Scientist: How does a small helical protein get a grip on a surface where aromatic rings lie among charged side chains? It has to cover the greasy parts without leaving polar groups short of partners. The target here is a lipocalin-like domain-containing protein from Bacteroides, and the binder is a 74-residue minibinder.

Target sequence: MKTMMKLFSFSLFTLLTLFTVTGCSDDDSDLTALIGESVWKGKLTSVFDGVSYENDVRIEFYQDGTGIFCEVKTEERYDEFTYQLSDNGIQFTTVREGAPLKGYWWLLECSDNQLSLRTHIGDEANYHLLEIERLR

Starting binder: SLSPEEERIIEEVIRRARARARGDPRLERVVERFARRAFGFPVEMVENFLRVVERYGDSEKADQALWSMKPRPQ

Here is the predicted structure of the unmutated complex.
Amino acid sequence: MKTMMKLFSFSLFTLLTLFTVTGCSDDDSDLTALIGESVWKGKLTSVFDGVSYENDVRIEFYQDGTGIFCEVKTEERYDEFTYQLSDNGIQFTTVREGAPLKGYWWLLECSDNQLSLRTHIGDEANYHLLEIERLR
Amino acid sequence: SLSPEEERIIEEVIRRARARARGDPRLERVVERFARRAFGFPVEMVENFLRVVERYGDSEKADQALWSMKPRPQ
Repeated sequence: MKTMMKLFSFSLFTLLTLFTVTGCSDDDSDLTALIGESVWKGKLTSVFDGVSYENDVRIEFYQDGTGIFCEVKTEERYDEFTYQLSDNGIQFTTVREGAPLKGYWWLLECSDNQLSLRTHIGDEANYHLLEIERLR
Repeated sequence: SLSPEEERIIEEVIRRARARARGDPRLERVVERFARRAFGFPVEMVENFLRVVERYGDSEKADQALWSMKPRPQ
């Protein structure tokens, strides 16, 4: 009887589909060369309990491993972060507890002009997705 | 310009969010930041925020939801 409420949590197909690992080519050599000193803009999709929000965002990566993240339309949503690159993603560290750009983000697509990053692989009810294009 | 009905809905959301956050200082701080801005959001977004607070009771998730909310166009 009461198990029906738990069933919706278990009926979700959470089988992690093997995502396409990279869009990066050997000509780009590695993520460091692509990300170094760069500026990107695009869309942040955030999903909370299955409810989706979209925001236009800008990200700046600096050579020294720091950066800024902000929502394009308002100055009030601004975070300073540090980052570490790995083979399959980017680890972000941001002081503010509720910053969206924090933790490990898996690289879904990577080319000279396009990046797609996602948190919480396998959780379709709670995650963030970043789909950004290079400005410089 | 919010209608009187919309204002009542937002006030009730604030009351419920505060009740849910009672005893959790981190969640209380997020709810108070929300409360200061609540009348600037579309009512649907305000109701969605309450849903996150009540379902999860988690300050990080609530603060991320608050960050994601867009104010009403001027």

Colleague: Every structure and outcome here is a prediction, and none rests on a binding measurement. The binder sets its third and fourth helices against the target's strands and neighbouring loops. Each variant is compared with the reference, meaning the best design so far.

Scientist: What does Arg55→His do, in the binder's third helix?

Colleague: The modelled interface deteriorates. Arg55 lies against the target's loop residue Asp49 and forms a salt bridge with it. Histidine, shorter and mostly uncharged, keeps the contact but not the bridge. Elsewhere, binder Arg51 gains contact with target Val51, and binder Tyr56 hydrogen bonds to the Asp49 backbone. These changes don't tell us whether the missing charge or the ring's fit is responsible.

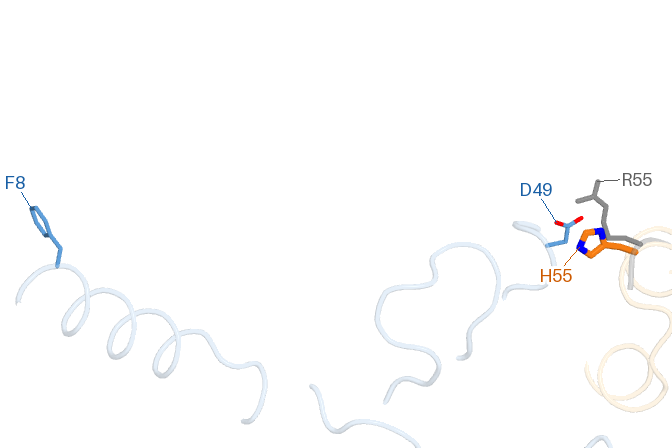
Arg55→His beside target Asp49, with the old side chain in gray, the new one in orange and target residues in blue. Each close-up shows one of several predicted models, with close polar atoms joined by dashes; some don't hold up in repeat predictions, and the text doesn't count them.

Scientist: And Glu60→Arg, a charge reversal in the fourth helix?

Colleague: It deteriorates sharply. Glu60 rests on target Glu97 and makes a salt bridge with target Lys102, whereas the arginine cannot be placed with confidence. A plausible reading is that an attraction to Lys102 turns into repulsion.

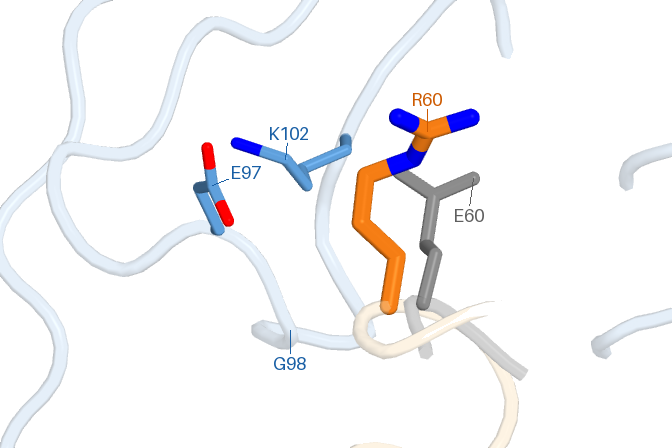
Glu60→Arg with target Glu97, Gly98 and Lys102.

Scientist: What about Arg51→Lys, which keeps the charge?

Colleague: The modelled interface deteriorates here. In the third helix, Arg51 forms both a salt bridge with target Asp49 and a hydrogen bond to its backbone. Lysine lies against Asp49 and keeps the bridge but loses the hydrogen bond, while binder Val52 gains contact with target Phe48. Arginine's branched tip can serve several acceptors at once, which may matter in this particular design.

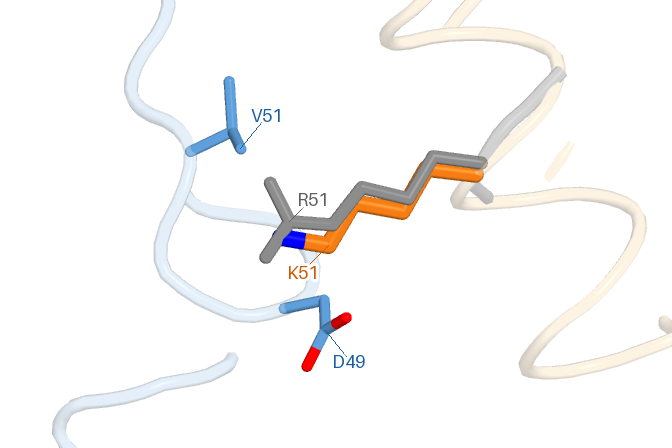
Arg51→Lys near target Asp49 and Val51.

Scientist: How does Arg26→Pro + Gln64→Ser fare?

Colleague: The pair makes the modelled interface deteriorate. Arg26, in the second helix, only grazes target Glu97. Gln64, in the fourth, lies against target Phe48 and Gly98 and hydrogen bonds to the backbone of Ala99. Neither replacement has a reliable predicted position. Proline could disturb its helix, and serine may be too short to span the gap, but the two effects can't be separated.

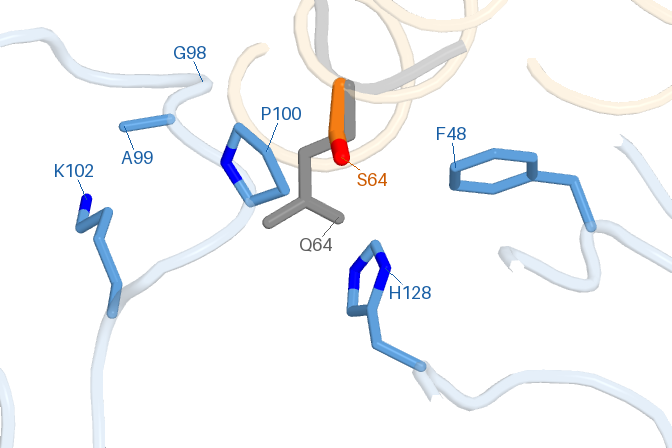
Gln64→Ser among target Phe48, Gly98, Ala99 and their neighbours.

Scientist: What happens with Ser59→Ala, in the fourth helix?

Colleague: The modelled interface improves, and this variant becomes the reference. Serine's hydrogen bond to target Glu97 goes, and alanine hardly reaches that residue. Further away, binder Asn48 gains a hydrogen bond to target Tyr53, binder Lys61 gains one to target Asn126, and binder Val52 meets target Phe48, although binder Arg51 loses its bonds to Asp49. Alanine favors helices more than serine does, so it may help the binder settle differently. The local contact alone doesn't explain the gain.

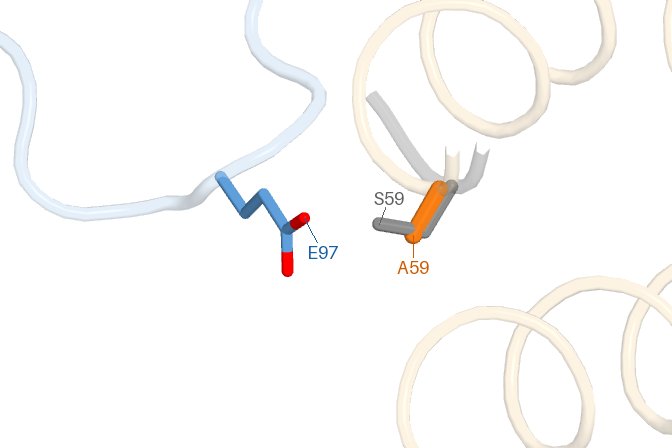
Ser59→Ala next to target Glu97.

Scientist: With Ala59 in place, what about Asn48→His + Lys61→Met?

Colleague: That brings a large improvement in the modelled interface, and both mutations carry forward. In the third helix, Asn48 touches target Val51 and hydrogen bonds to Tyr53. Histidine keeps those interactions, adds packing against Phe48 and Tyr53, and hydrogen bonds to the Phe48 backbone. In the fourth helix, methionine stays on target Phe48 as lysine does, but without the hydrogen bond to Asn126. Binder Arg51 recovers its salt bridge, and Val52 leaves Phe48.

Scientist: Which mutation deserves the credit?

Colleague: Neither is isolated, and both make chemical sense. Histidine offers a flat ring that can also hydrogen bond, while methionine covers an aromatic surface without bringing a charge along.

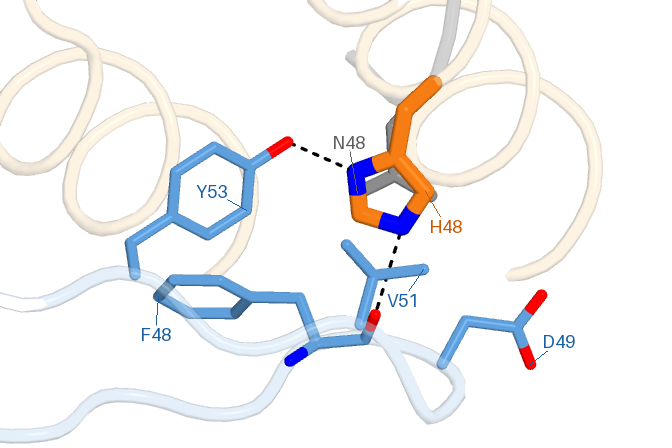
Asn48→His with target Phe48, Asp49, Val51 and Tyr53.

Scientist: And Ala65→Leu, in the fourth helix?

Colleague: With leucine the modelled interface improves, so it joins the reference. Alanine touches only target Phe48, while leucine reaches Tyr53 as well, probably filling nonpolar space beside the two rings. Binder Val52 returns to Phe48, and a hydrogen bond from the backbone of binder Ser68 to target Asn55 disappears.

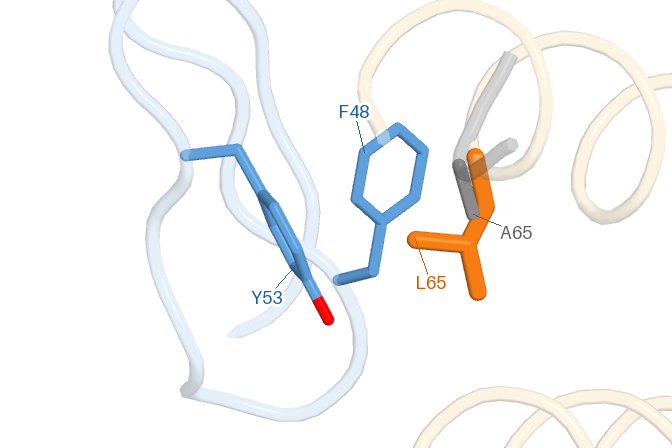
Ala65→Leu beside target Phe48 and Tyr53.

Scientist: What comes of His48→Val + Arg55→Tyr?

Colleague: A deterioration of the modelled interface. Valine retains only the contact with target Val51, giving up histidine's packing and hydrogen bonds at Phe48 and Tyr53. Tyrosine finds no lasting partner where arginine pairs with Asp49. Binder Arg51 also loses its hydrogen bond to the Asp49 backbone, and Val52 comes off Phe48. Losing histidine's network is a reasonable suspect, but the tyrosine could contribute too.

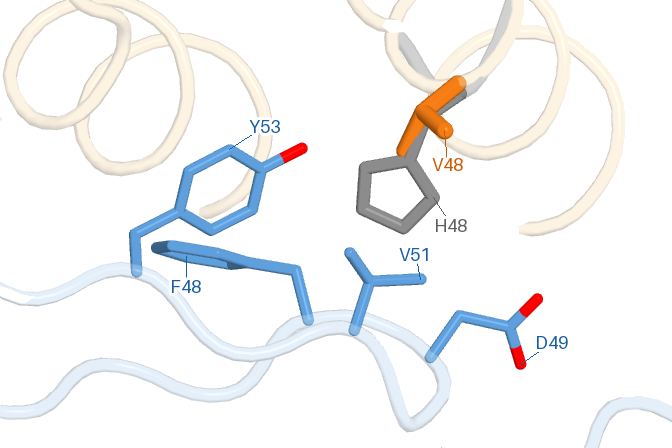
His48→Val with target Phe48, Asp49, Val51 and Tyr53.

Scientist: How about Leu65→Pro?

Colleague: The modelled interface deteriorates severely. Leucine sits on target Phe48 and Tyr53, but the proline's placement is uncertain. Proline lacks the backbone NH that a helix needs, so it probably distorts the fourth helix as well as removing leucine's packing.

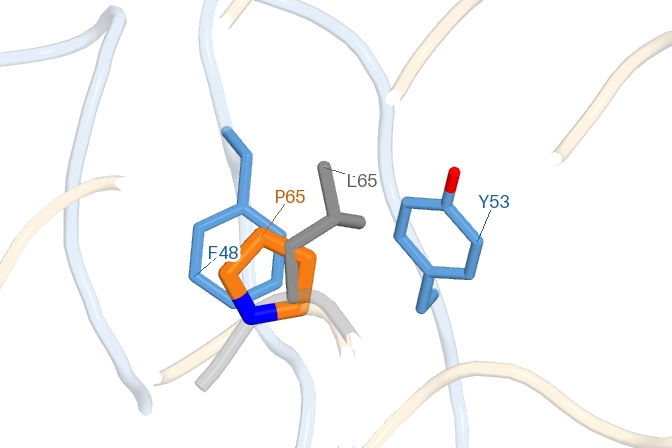
Leu65→Pro near target Phe48 and Tyr53.

Scientist: What does Arg51→Lys do in the current reference?

Colleague: This time the modelled interface is essentially unchanged, and the reference keeps arginine. As before, lysine holds the salt bridge to target Asp49 and loses the hydrogen bond to its backbone. Binder Ser68 regains its backbone hydrogen bond to target Asn55. Perhaps the added packing around Phe48 makes arginine's extra bond less important. The same mutation can fare differently in different backgrounds.

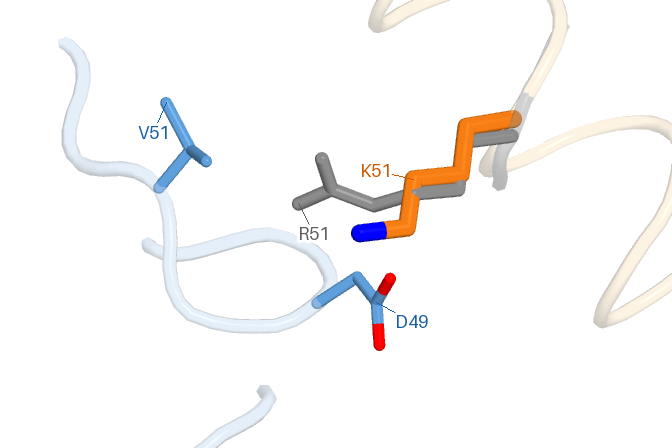
Arg51→Lys beside target Asp49 and Val51.

Scientist: And Leu65→Trp?

Colleague: Tryptophan makes the modelled interface deteriorate. It keeps leucine's contact with target Phe48 but loses Tyr53. Around it, binder Met61 meets target Asn126, and binder Ser68 touches Phe48 and makes its backbone hydrogen bond to Asn55. Taken with alanine and proline, this suggests that the space suits a medium-sized, helix-friendly side chain better than a broad, rigid ring.

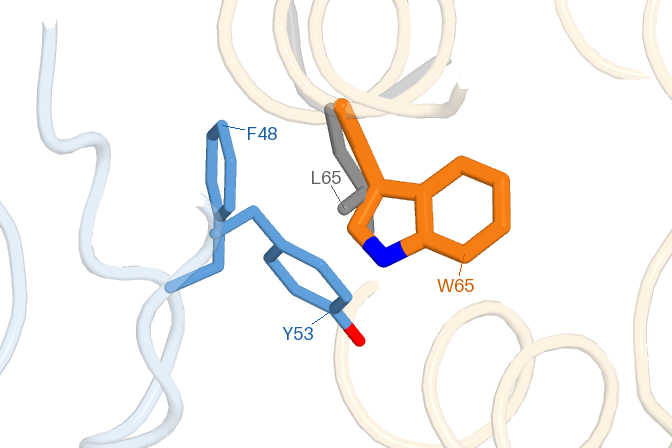
Leu65→Trp with target Phe48 and Tyr53.

Scientist: What about Tyr56→Phe + Asp63→Ala?

Colleague: The modelled interface holds about level, and neither mutation is kept. In the third helix, phenylalanine still lies on target Asp49 but lacks tyrosine's hydrogen bonds to Asp49 and Asn126. In the fourth, alanine touches target Glu97 where aspartate touches Gly98. Binder Met69 gains target Tyr53, and binder Arg26 leaves Glu97. Like charges also draw close, binder Arg37 to target Arg77 and binder Glu60 to Glu97. The tyrosine hydroxyl seems dispensable here, though gains and losses could be cancelling.

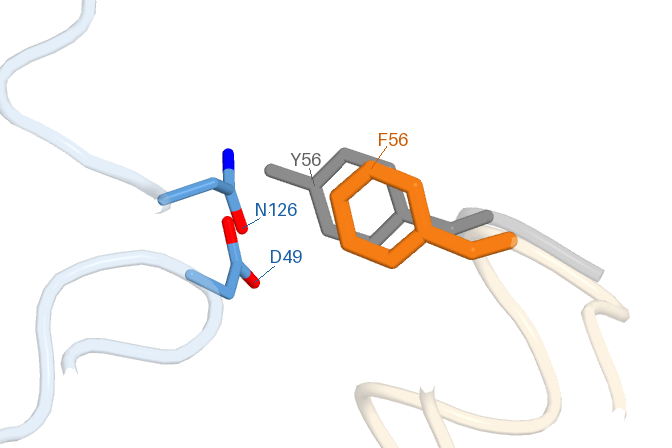
Tyr56→Phe near target Asp49 and Asn126.

Scientist: What is the effect of Trp67→Phe, in the fourth helix?

Colleague: The modelled interface deteriorates. Tryptophan spreads across target Leu44, Asn55, Phe69, Arg77 and Pro100. Phenylalanine keeps the last three, along with the backbone hydrogen bond to Arg77, and picks up Arg96, but it no longer reaches Leu44 or Asn55. Binder Asp63 gains a hydrogen bond to the target's Gly98 backbone. The smaller ring probably leaves this broad patch underfilled.

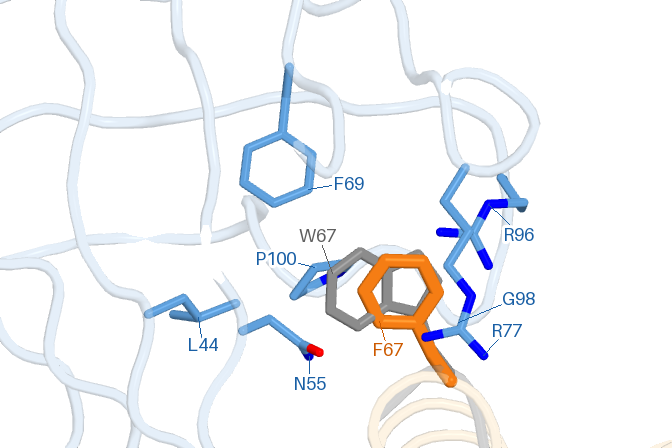
Trp67→Phe among target Leu44, Asn55, Phe69, Arg77, Arg96 and Pro100.

Scientist: And its neighbour, with Ser68→Asn?

Colleague: There is no appreciable change in the modelled interface, so serine stays. Both residues rest on target Tyr53, and asparagine adds a hydrogen bond to target Asn55. Meanwhile binder Arg55 loses its packing on Asp49, and binder Gln64 its packing on target His128. Those losses may offset the new bond, or the bond may offer little over one made with water.

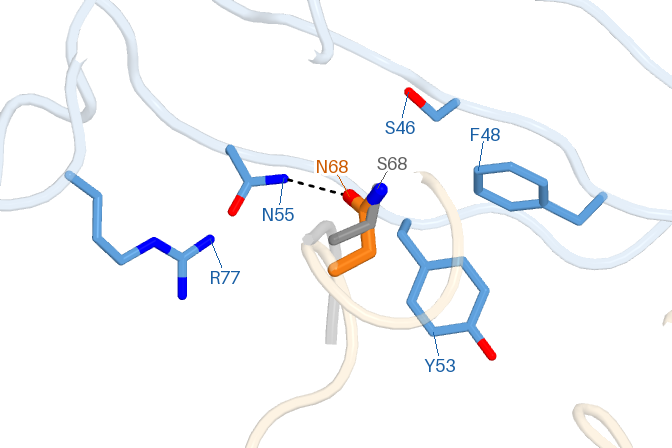
Ser68→Asn with target Tyr53, Asn55 and nearby residues.

Scientist: How does Glu60→Phe + Gln64→Asn turn out?

Colleague: Together they make the modelled interface deteriorate. Phenylalanine touches target Lys102 but cannot replace glutamate's salt bridge. Asparagine still contacts target Phe48 and His128, yet loses Gly98 and glutamine's hydrogen bonds to His128 and the Ala99 backbone. Binder Arg26 leaves Glu97, binder Arg37 approaches the like-charged target Arg77, and the backbone of binder Met69 gains a hydrogen bond to Arg77. The result fits a need for charge at 60, reach at 64, or both.

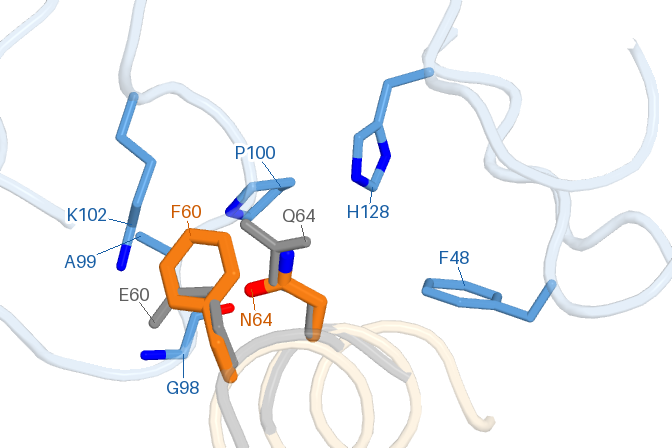
Gln64→Asn, from Glu60→Phe + Gln64→Asn, with target Phe48, Gly98, Ala99, Lys102 and His128.

Scientist: What does Arg55→Ala do?

Colleague: The modelled interface stays much the same, and the reference stands. Alanine makes no persistent target contact, so arginine's packing and salt bridge with Asp49 vanish. Binder Arg51 loses its hydrogen bond to the Asp49 backbone, and Trp67 loses its backbone hydrogen bond to Arg77. The contacts don't explain this tolerance, but the salt bridge looks optional here. The earlier setback with histidine may therefore reflect its shape or the different background.

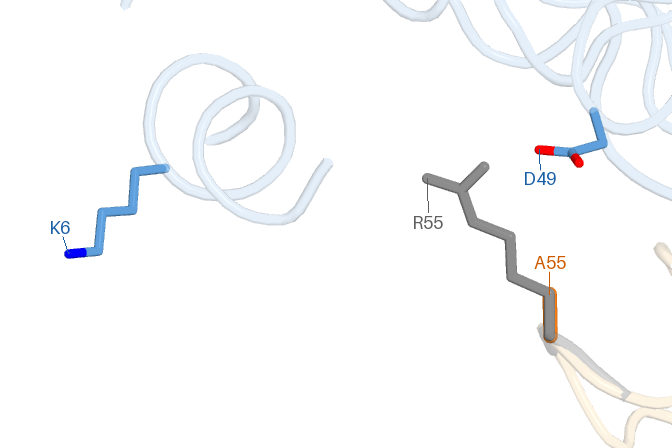
Arg55→Ala near target Asp49.

Scientist: Which design comes out best overall?

Colleague: The one carrying Asn48→His + Ser59→Ala + Lys61→Met + Ala65→Leu. Its modelled interface is greatly improved over the start and is predicted with confidence.

Final binder: SLSPEEERIIEEVIRRARARARGDPRLERVVERFARRAFGFPVEMVEHFLRVVERYGDAEMADQLLWSMKPRPQ

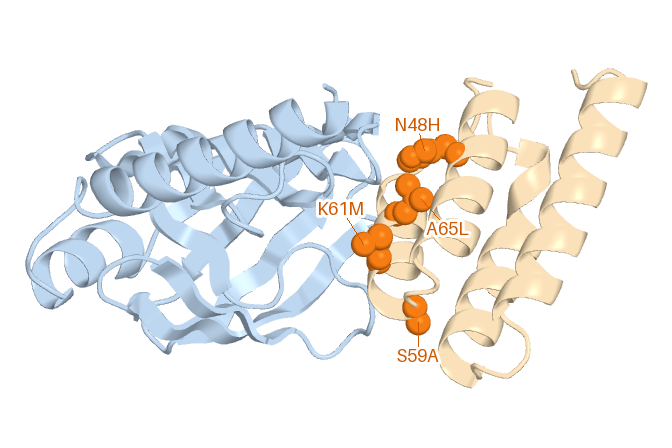
The final complex, with the target in pale blue, the binder in pale orange and side chains that differ from the start as orange spheres.

Scientist: So what does this target want from a binder?

Colleague: The predictions favor close-fitting cover for the target's Phe48 and Tyr53. On the binder, that means a medium-sized aliphatic side chain at 65, supported by a hydrogen-bonding ring at 48 and methionine at 61, those two being favored as a pair. Position 67 prefers tryptophan's large ring, stretching from target Leu44 to Pro100. Position 60 prefers an acid facing target Lys102, and 59 does better with alanine than serine. Glutamine at 64 seems worth keeping for its reach to target Ala99 and His128, though it is never changed alone.

Near target Asp49, arginine is the safer choice at binder position 51, while 55 tolerates alanine. The predictions argue against a positive charge at 60, proline or tryptophan at 65, a smaller ring at 67 and histidine at 55.